Substitutions in a nanobody against a DUF4254 domain

A tryptophan, with its broad aromatic ring, is the most distinctive residue at the site considered here. It belongs to a DUF4254 domain-containing protein from Rhodoferax sp., the target of a 122-residue nanobody. All structures and binding outcomes here are model predictions, and none has been measured in an assay.

Target sequence: MQATADDISAFEAAKDCLAYWIDIHNGMIADECGAPMPDIDLLASLRSERSKLARLRAALHISDSAEIARVLGEYGEMLSVWRDQHHPLAA

Starting nanobody: QVQLQESGGGLVQAGGSLRLSCAAAGRSVSDLDMGWFRQAPGKEREFVGTMRGDTGSTYYADSVKGRFIISRDNAKNTVYLQMNSLKPEDTAVYYCAAGLGVFRSLALALYWGQGTQVTVSS

Numbering runs sequentially along each chain, without an antibody scheme. Substitutions are always in the binder, and each candidate is built on and compared with the running best. Initially that is the starting nanobody, which the model cannot place reliably, so its residues have no contacts to describe.

The first candidate is p.Ser105Leu, in CDR3. I'd call it a predicted loser for binding. The pose stays uncertain, leaving the loss unexplained.

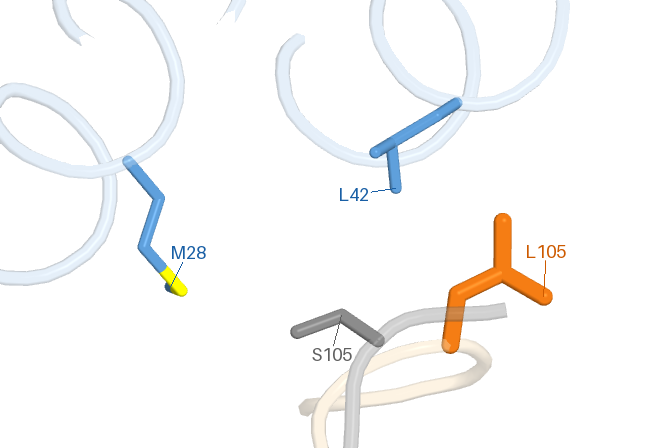
Close-up of p.Ser105Leu, with the old side chain gray, the new one orange, and target Met28 and Leu42 blue. Only one of the repeated predictions is pictured each time, with dashes for its possible hydrogen bonds; the description keeps to bonds found in a majority of the models.

Next, p.Arg27Lys + p.Arg104Glu + p.Tyr111Ser changes CDR1 and CDR3. The predicted outcome is a loss of affinity. A charge is reversed and a ring removed, but without a reliable pose neither can be blamed.

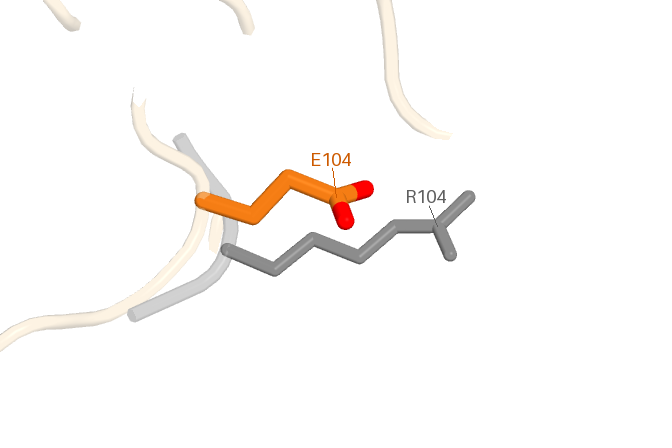
Overlay of p.Arg104Glu, with no target residue near enough to draw.

In the same loops, p.Arg27Asn + p.Ala107Gln + p.Leu108Lys removes a charge and makes CDR3 more polar. This variant gives a predicted drop in affinity, again with no trustworthy contacts to explain it.

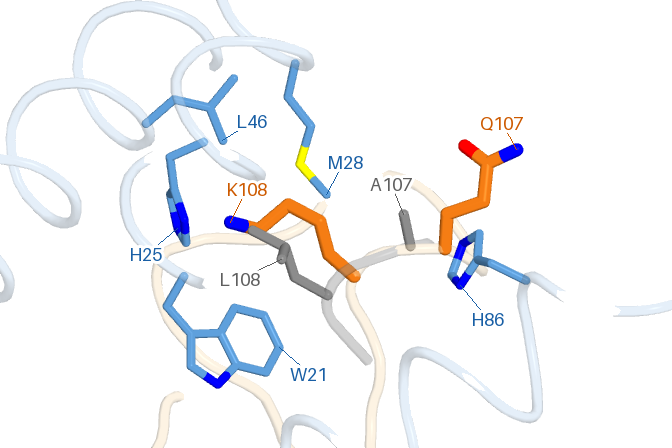
Close-up of p.Ala107Gln + p.Leu108Lys with target Trp21, His25, Met28, Leu46 and His86.

In CDR2, p.Tyr59His exchanges one ring for a smaller one. The variant shows about the same predicted binding. Its placement remains unresolved, and the starting design stays the running best.

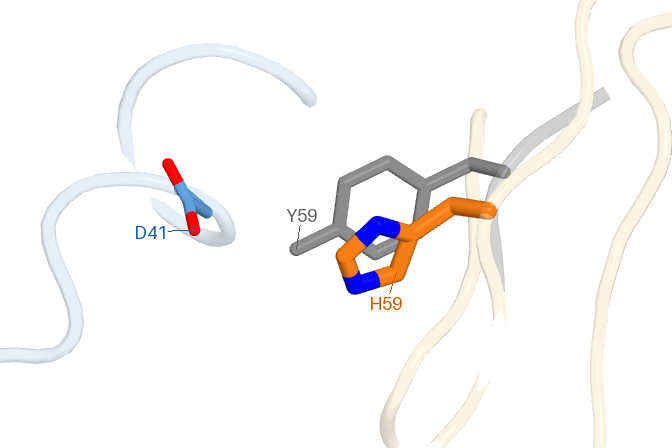
Close-up of p.Tyr59His with target Asp41.

The candidate p.Leu108Gly + p.Ala109Ile + p.Leu110Ile reshapes a hydrophobic stretch of CDR3. Together these make the binder bind better in the model, and it becomes the running best. A reliable pose appears: Ile110 nestles against target Trp21, Met78, Val81 and Trp82, and its backbone hydrogen-bonds to Gln85. Gly108 only grazes target Met28 and Trp82, and Ile109 brushes Trp82, Gln85 and His86. Glycine may let the loop turn and seat isoleucine on this greasy patch, though no substitution is tested alone.

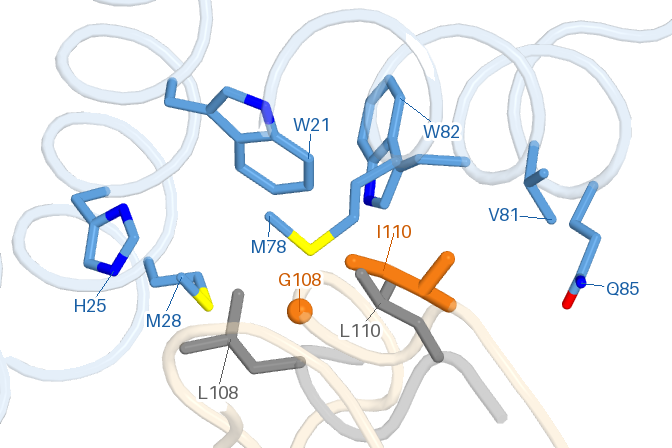
Close-up of p.Leu108Gly + p.Leu110Ile with target Trp21, Met28, Met78, Val81, Trp82 and Gln85.

In p.Arg27Ser + p.Phe103Arg + p.Tyr111Asn, the old arginine rests on target Met78, the phenylalanine on Leu42, Ser45, Leu46 and Glu49, and the tyrosine on Val81. I'd call this a heavy loser for predicted binding. The pose dissolves, plausibly because polar replacements cover nonpolar surfaces poorly.

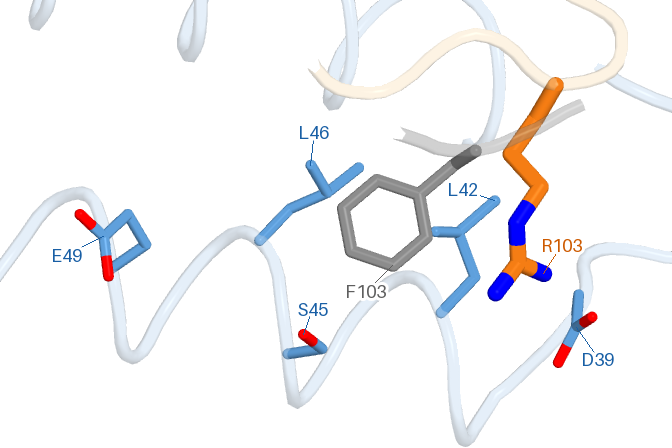
Close-up of p.Phe103Arg with target Asp39, Leu42, Ser45, Leu46 and Glu49.

The candidate p.Arg27Pro + p.Arg52Phe + p.Leu106Met touches every CDR. Binder Arg27 lies on target Met78, Arg52 hydrogen-bonds to Ser48 and forms a salt bridge with Glu49, and the Leu106 backbone bonds to His86. The prediction is a large loss of affinity, with no dependable pose. Phenylalanine cannot replace arginine's polar bonds, and proline may also distort CDR1.

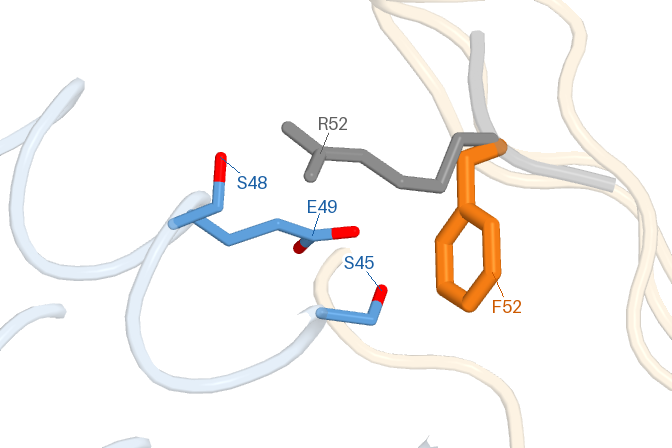
Overlay of p.Arg52Phe with target Ser45, Ser48 and Glu49.

With p.Asp54Tyr + p.Ala107Val + p.Gly108Leu, the CDR2 aspartate being replaced pairs with target Lys52. The alanine touches Met28 and bonds through its backbone to Trp82, while the glycine skims both. Predicted affinity falls steeply, and placement becomes uncertain. Tyrosine forfeits the salt bridge, and the added bulk may crowd the CDR3 turn.

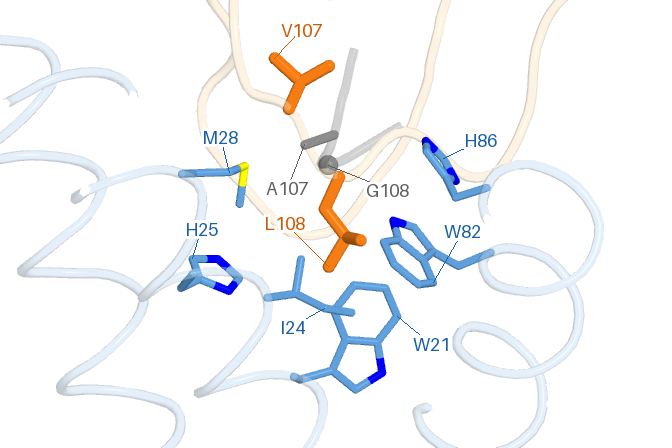
Overlay of p.Ala107Val + p.Gly108Leu with target Trp21, His25, Met28, Trp82 and His86.

In p.Gly101Ala + p.Phe103Ile + p.Tyr111Leu, the glycine's backbone bonds to target Glu49, the phenylalanine covers the Leu42 and Leu46 patch, and the tyrosine meets Val81. The variant shows greatly reduced predicted binding and no settled pose. All the replacements are nonpolar, so hydrophobicity alone seems insufficient.

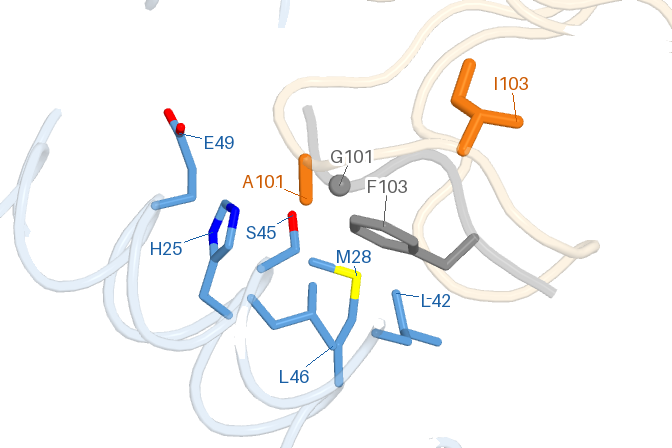
Close-up of p.Gly101Ala + p.Phe103Ile with target His25, Met28, Leu42, Leu46 and Glu49.

The substitution p.Leu100Asp replaces a CDR3 leucine lying against target Trp21 and Tyr75. It makes the binder bind far worse in the model, which can no longer place it. A carboxylate probably pays heavily for shedding water beside aromatic rings, on an already acidic surface.

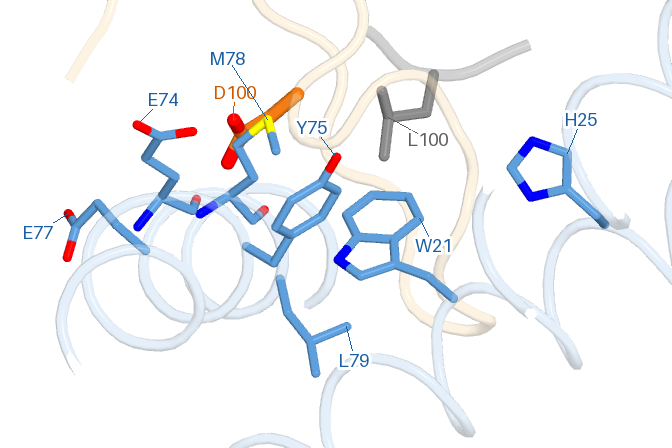
Overlay of p.Leu100Asp with target Trp21, His25, Glu74, Tyr75 and Met78.

Next, p.Arg104Asn replaces an arginine that forms a salt bridge with target Glu32 and leans on Leu42. I'd call it a major loser for predicted binding. The pose is lost, probably because asparagine has neither the charge nor the reach to engage the acid.

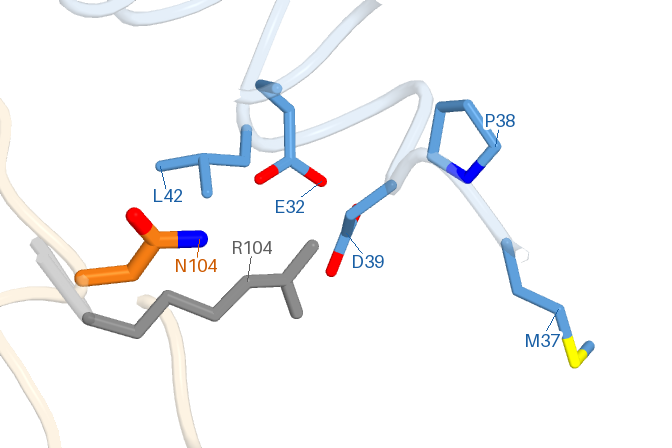
Overlay of p.Arg104Asn with target Glu32, Asp39 and Leu42.

In p.Asp54Glu + p.Phe103Met + p.Ile110Gly, the aspartate pairs with target Lys52, the phenylalanine covers Leu42 and Leu46, and the isoleucine sits among Trp21, Met78, Val81 and Trp82. The predicted outcome is a severe loss of affinity, without a credible pose. Emptying the isoleucine's seat is a likely contributor, though it is not isolated.

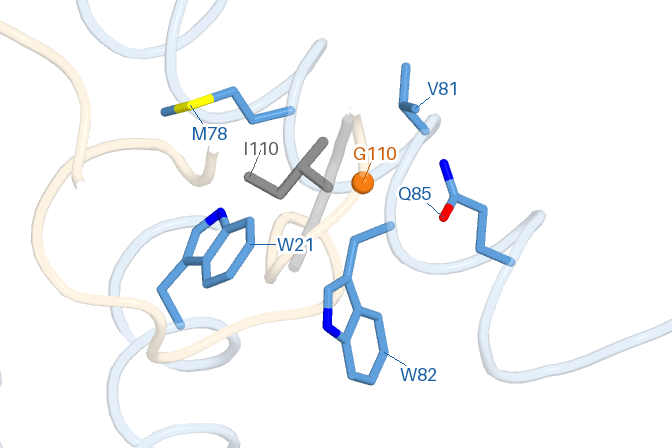
Overlay of p.Ile110Gly with target Trp21, Met78, Val81, Trp82 and Gln85.

The candidate p.Leu100Asn + p.Gly101Gln + p.Arg104Phe alters residues touching target Trp21 and Tyr75, Glu49, and Glu32 and Leu42, respectively. Predicted affinity drops sharply, and no firm pose remains. This fits the single substitutions at binder positions 100 and 104, so it says little about glutamine at 101.

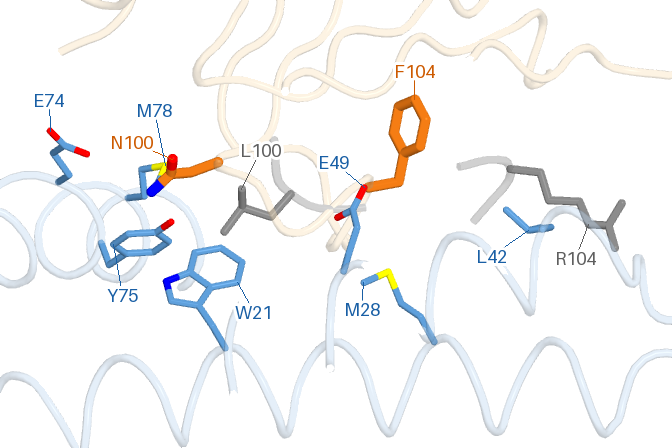
Overlay of p.Leu100Asn + p.Arg104Phe with target Trp21, Leu42, Glu49, Tyr75 and Met78.

The substitution p.Gly101Thr adds a side chain where only the backbone bonds to target Glu49. The variant shows greatly improved predicted binding and becomes the running best. Thr101 hydrogen-bonds to target His25 and rests against Ser45 and Leu46, while binder Leu100 gains contact with His25 and Glu49. A compact side chain with both a hydroxyl and a methyl seems to suit this mixed surface. Elsewhere, binder Asp33 escapes target Glu49, although binder Asp31 nears the like-charged Glu74. Binder Arg27 leaves target Met78, and Arg52 loses its bond to Ser48.

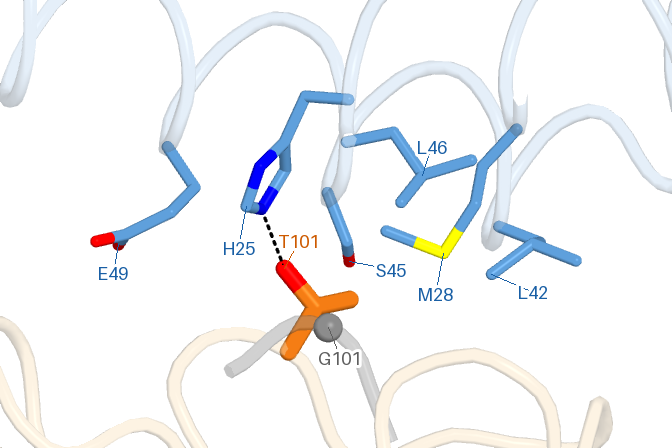
Close-up of p.Gly101Thr with target His25, Ser45, Leu46 and Glu49.

In p.Arg104Leu + p.Gly108Ile + p.Tyr111Ile, the arginine now pairs with target Asp39, and the glycine skims Met28 and Trp82. The tyrosine hydrogen-bonds to Glu77 and lies along Met78 and Val81. The set makes the binder bind much worse in the model, leaving its position unclear. Aliphatic side chains cannot make those polar bonds, and isoleucine may strain the turn.

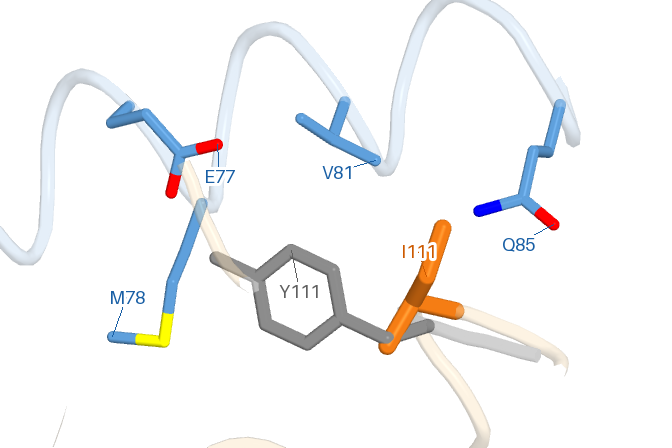
Overlay of p.Tyr111Ile with target Glu77, Met78, Val81 and Gln85.

With p.Arg27Tyr + p.Asp54Glu + p.Leu100Arg, the old arginine touches target Glu74, the aspartate pairs with Lys52, and the leucine contacts Trp21, His25, Glu49, Tyr75 and Met78. I'd call this a loser for predicted binding by a wide margin, although a pose survives. Tyr27 finds no stable partner, Glu54 keeps the salt bridge, and Arg100 pairs with target Glu49 but leaves His25. Binder Arg104 gains a bridge to target Glu32, while Gln1 slips off Glu77 and Phe103 off Asp41. The contacts do not fully explain the loss, but burying charge at position 100 may cost more than a salt bridge repays.

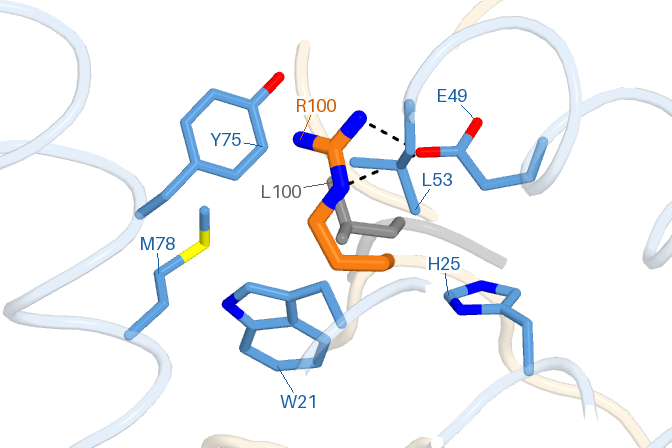
Close-up of p.Leu100Arg with target Trp21, His25, Glu49, Tyr75 and Met78.

In p.Arg104Asn + p.Ile109Tyr + p.Ile110Trp, the arginine pairs with target Asp39, Ile109 brushes Trp82 and Gln85, and Ile110 fills the patch beside Trp21. The prediction is a large loss of affinity, with the pose gone. The rings may be too bulky, but p.Arg104Asn was already damaging alone and could account for it.

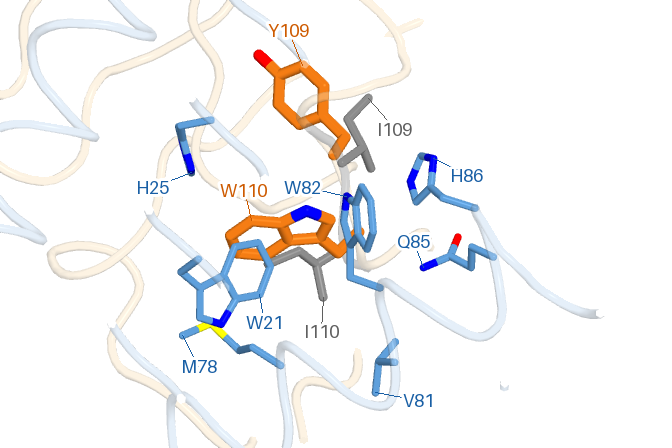
Overlay of p.Ile109Tyr + p.Ile110Trp with target Trp21, Met78, Val81, Trp82 and Gln85.

In p.Tyr59Arg + p.Phe103Val + p.Leu106Gly, the phenylalanine now lies on target Asp41 and Leu42, while the tyrosine and leucine have no lasting contacts. Predicted affinity rises, making this the running best. Arg59 forms a salt bridge with target Asp39, Val103 tucks against Met28, Leu42 and Leu46, and Gly106 grazes His86. Binder Arg104 adds a bridge to target Glu32, while Asp54 loses Lys52, and Arg27 and Asp31 move away from Glu74. Better charge pairing and a compact fit may both help, but their shares cannot be separated.

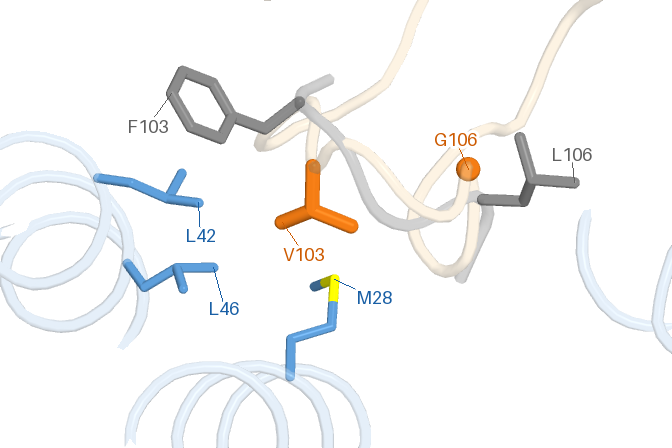
Overlay of p.Phe103Val + p.Leu106Gly with target Met28, Leu42 and Leu46.

The overall best is p.Tyr59Arg + p.Gly101Thr + p.Phe103Val + p.Leu106Gly + p.Leu108Gly + p.Ala109Ile + p.Leu110Ile. It has a confidently modelled interface and is predicted to bind far better than the start.

Its sequence: QVQLQESGGGLVQAGGSLRLSCAAAGRSVSDLDMGWFRQAPGKEREFVGTMRGDTGSTRYADSVKGRFIISRDNAKNTVYLQMNSLKPEDTAVYYCAAGLTVVRSGAGIIYWGQGTQVTVSS

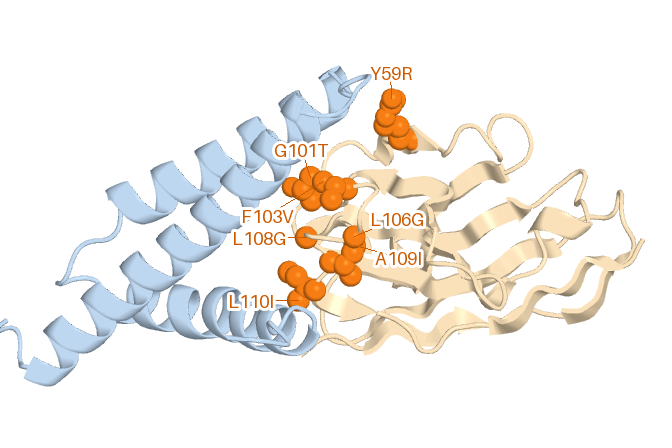
The whole complex, with the target pale blue, the binder pale orange, and side chains that differ from the start as orange spheres.

Against this target, the predictions favor a CDR3 that lays moderately sized nonpolar side chains on the helices. Binder Leu100 and Ile110 share target Trp21 and Met78, Val103 meets Met28, Leu42 and Leu46, and Tyr111 covers Met78 and Val81. Position 101 favors the small, polar threonine that bonds to target His25. Arginines at binder positions 104 and 59 complement the acidic edge at target Glu32 and Asp39, and binder Arg52 bonds to Ser45. Backbone bonds from binder Ala107 and Ile110 engage target Trp82, His86 and Gln85.

The clearest predicted things to avoid are an acid at binder position 100 and loss of the arginine at 104. More tentatively, since the evidence comes from combined substitutions, the predictions disfavor bulk at 107 and 108, a much smaller or larger residue at 110, and removal of the tyrosine at 111.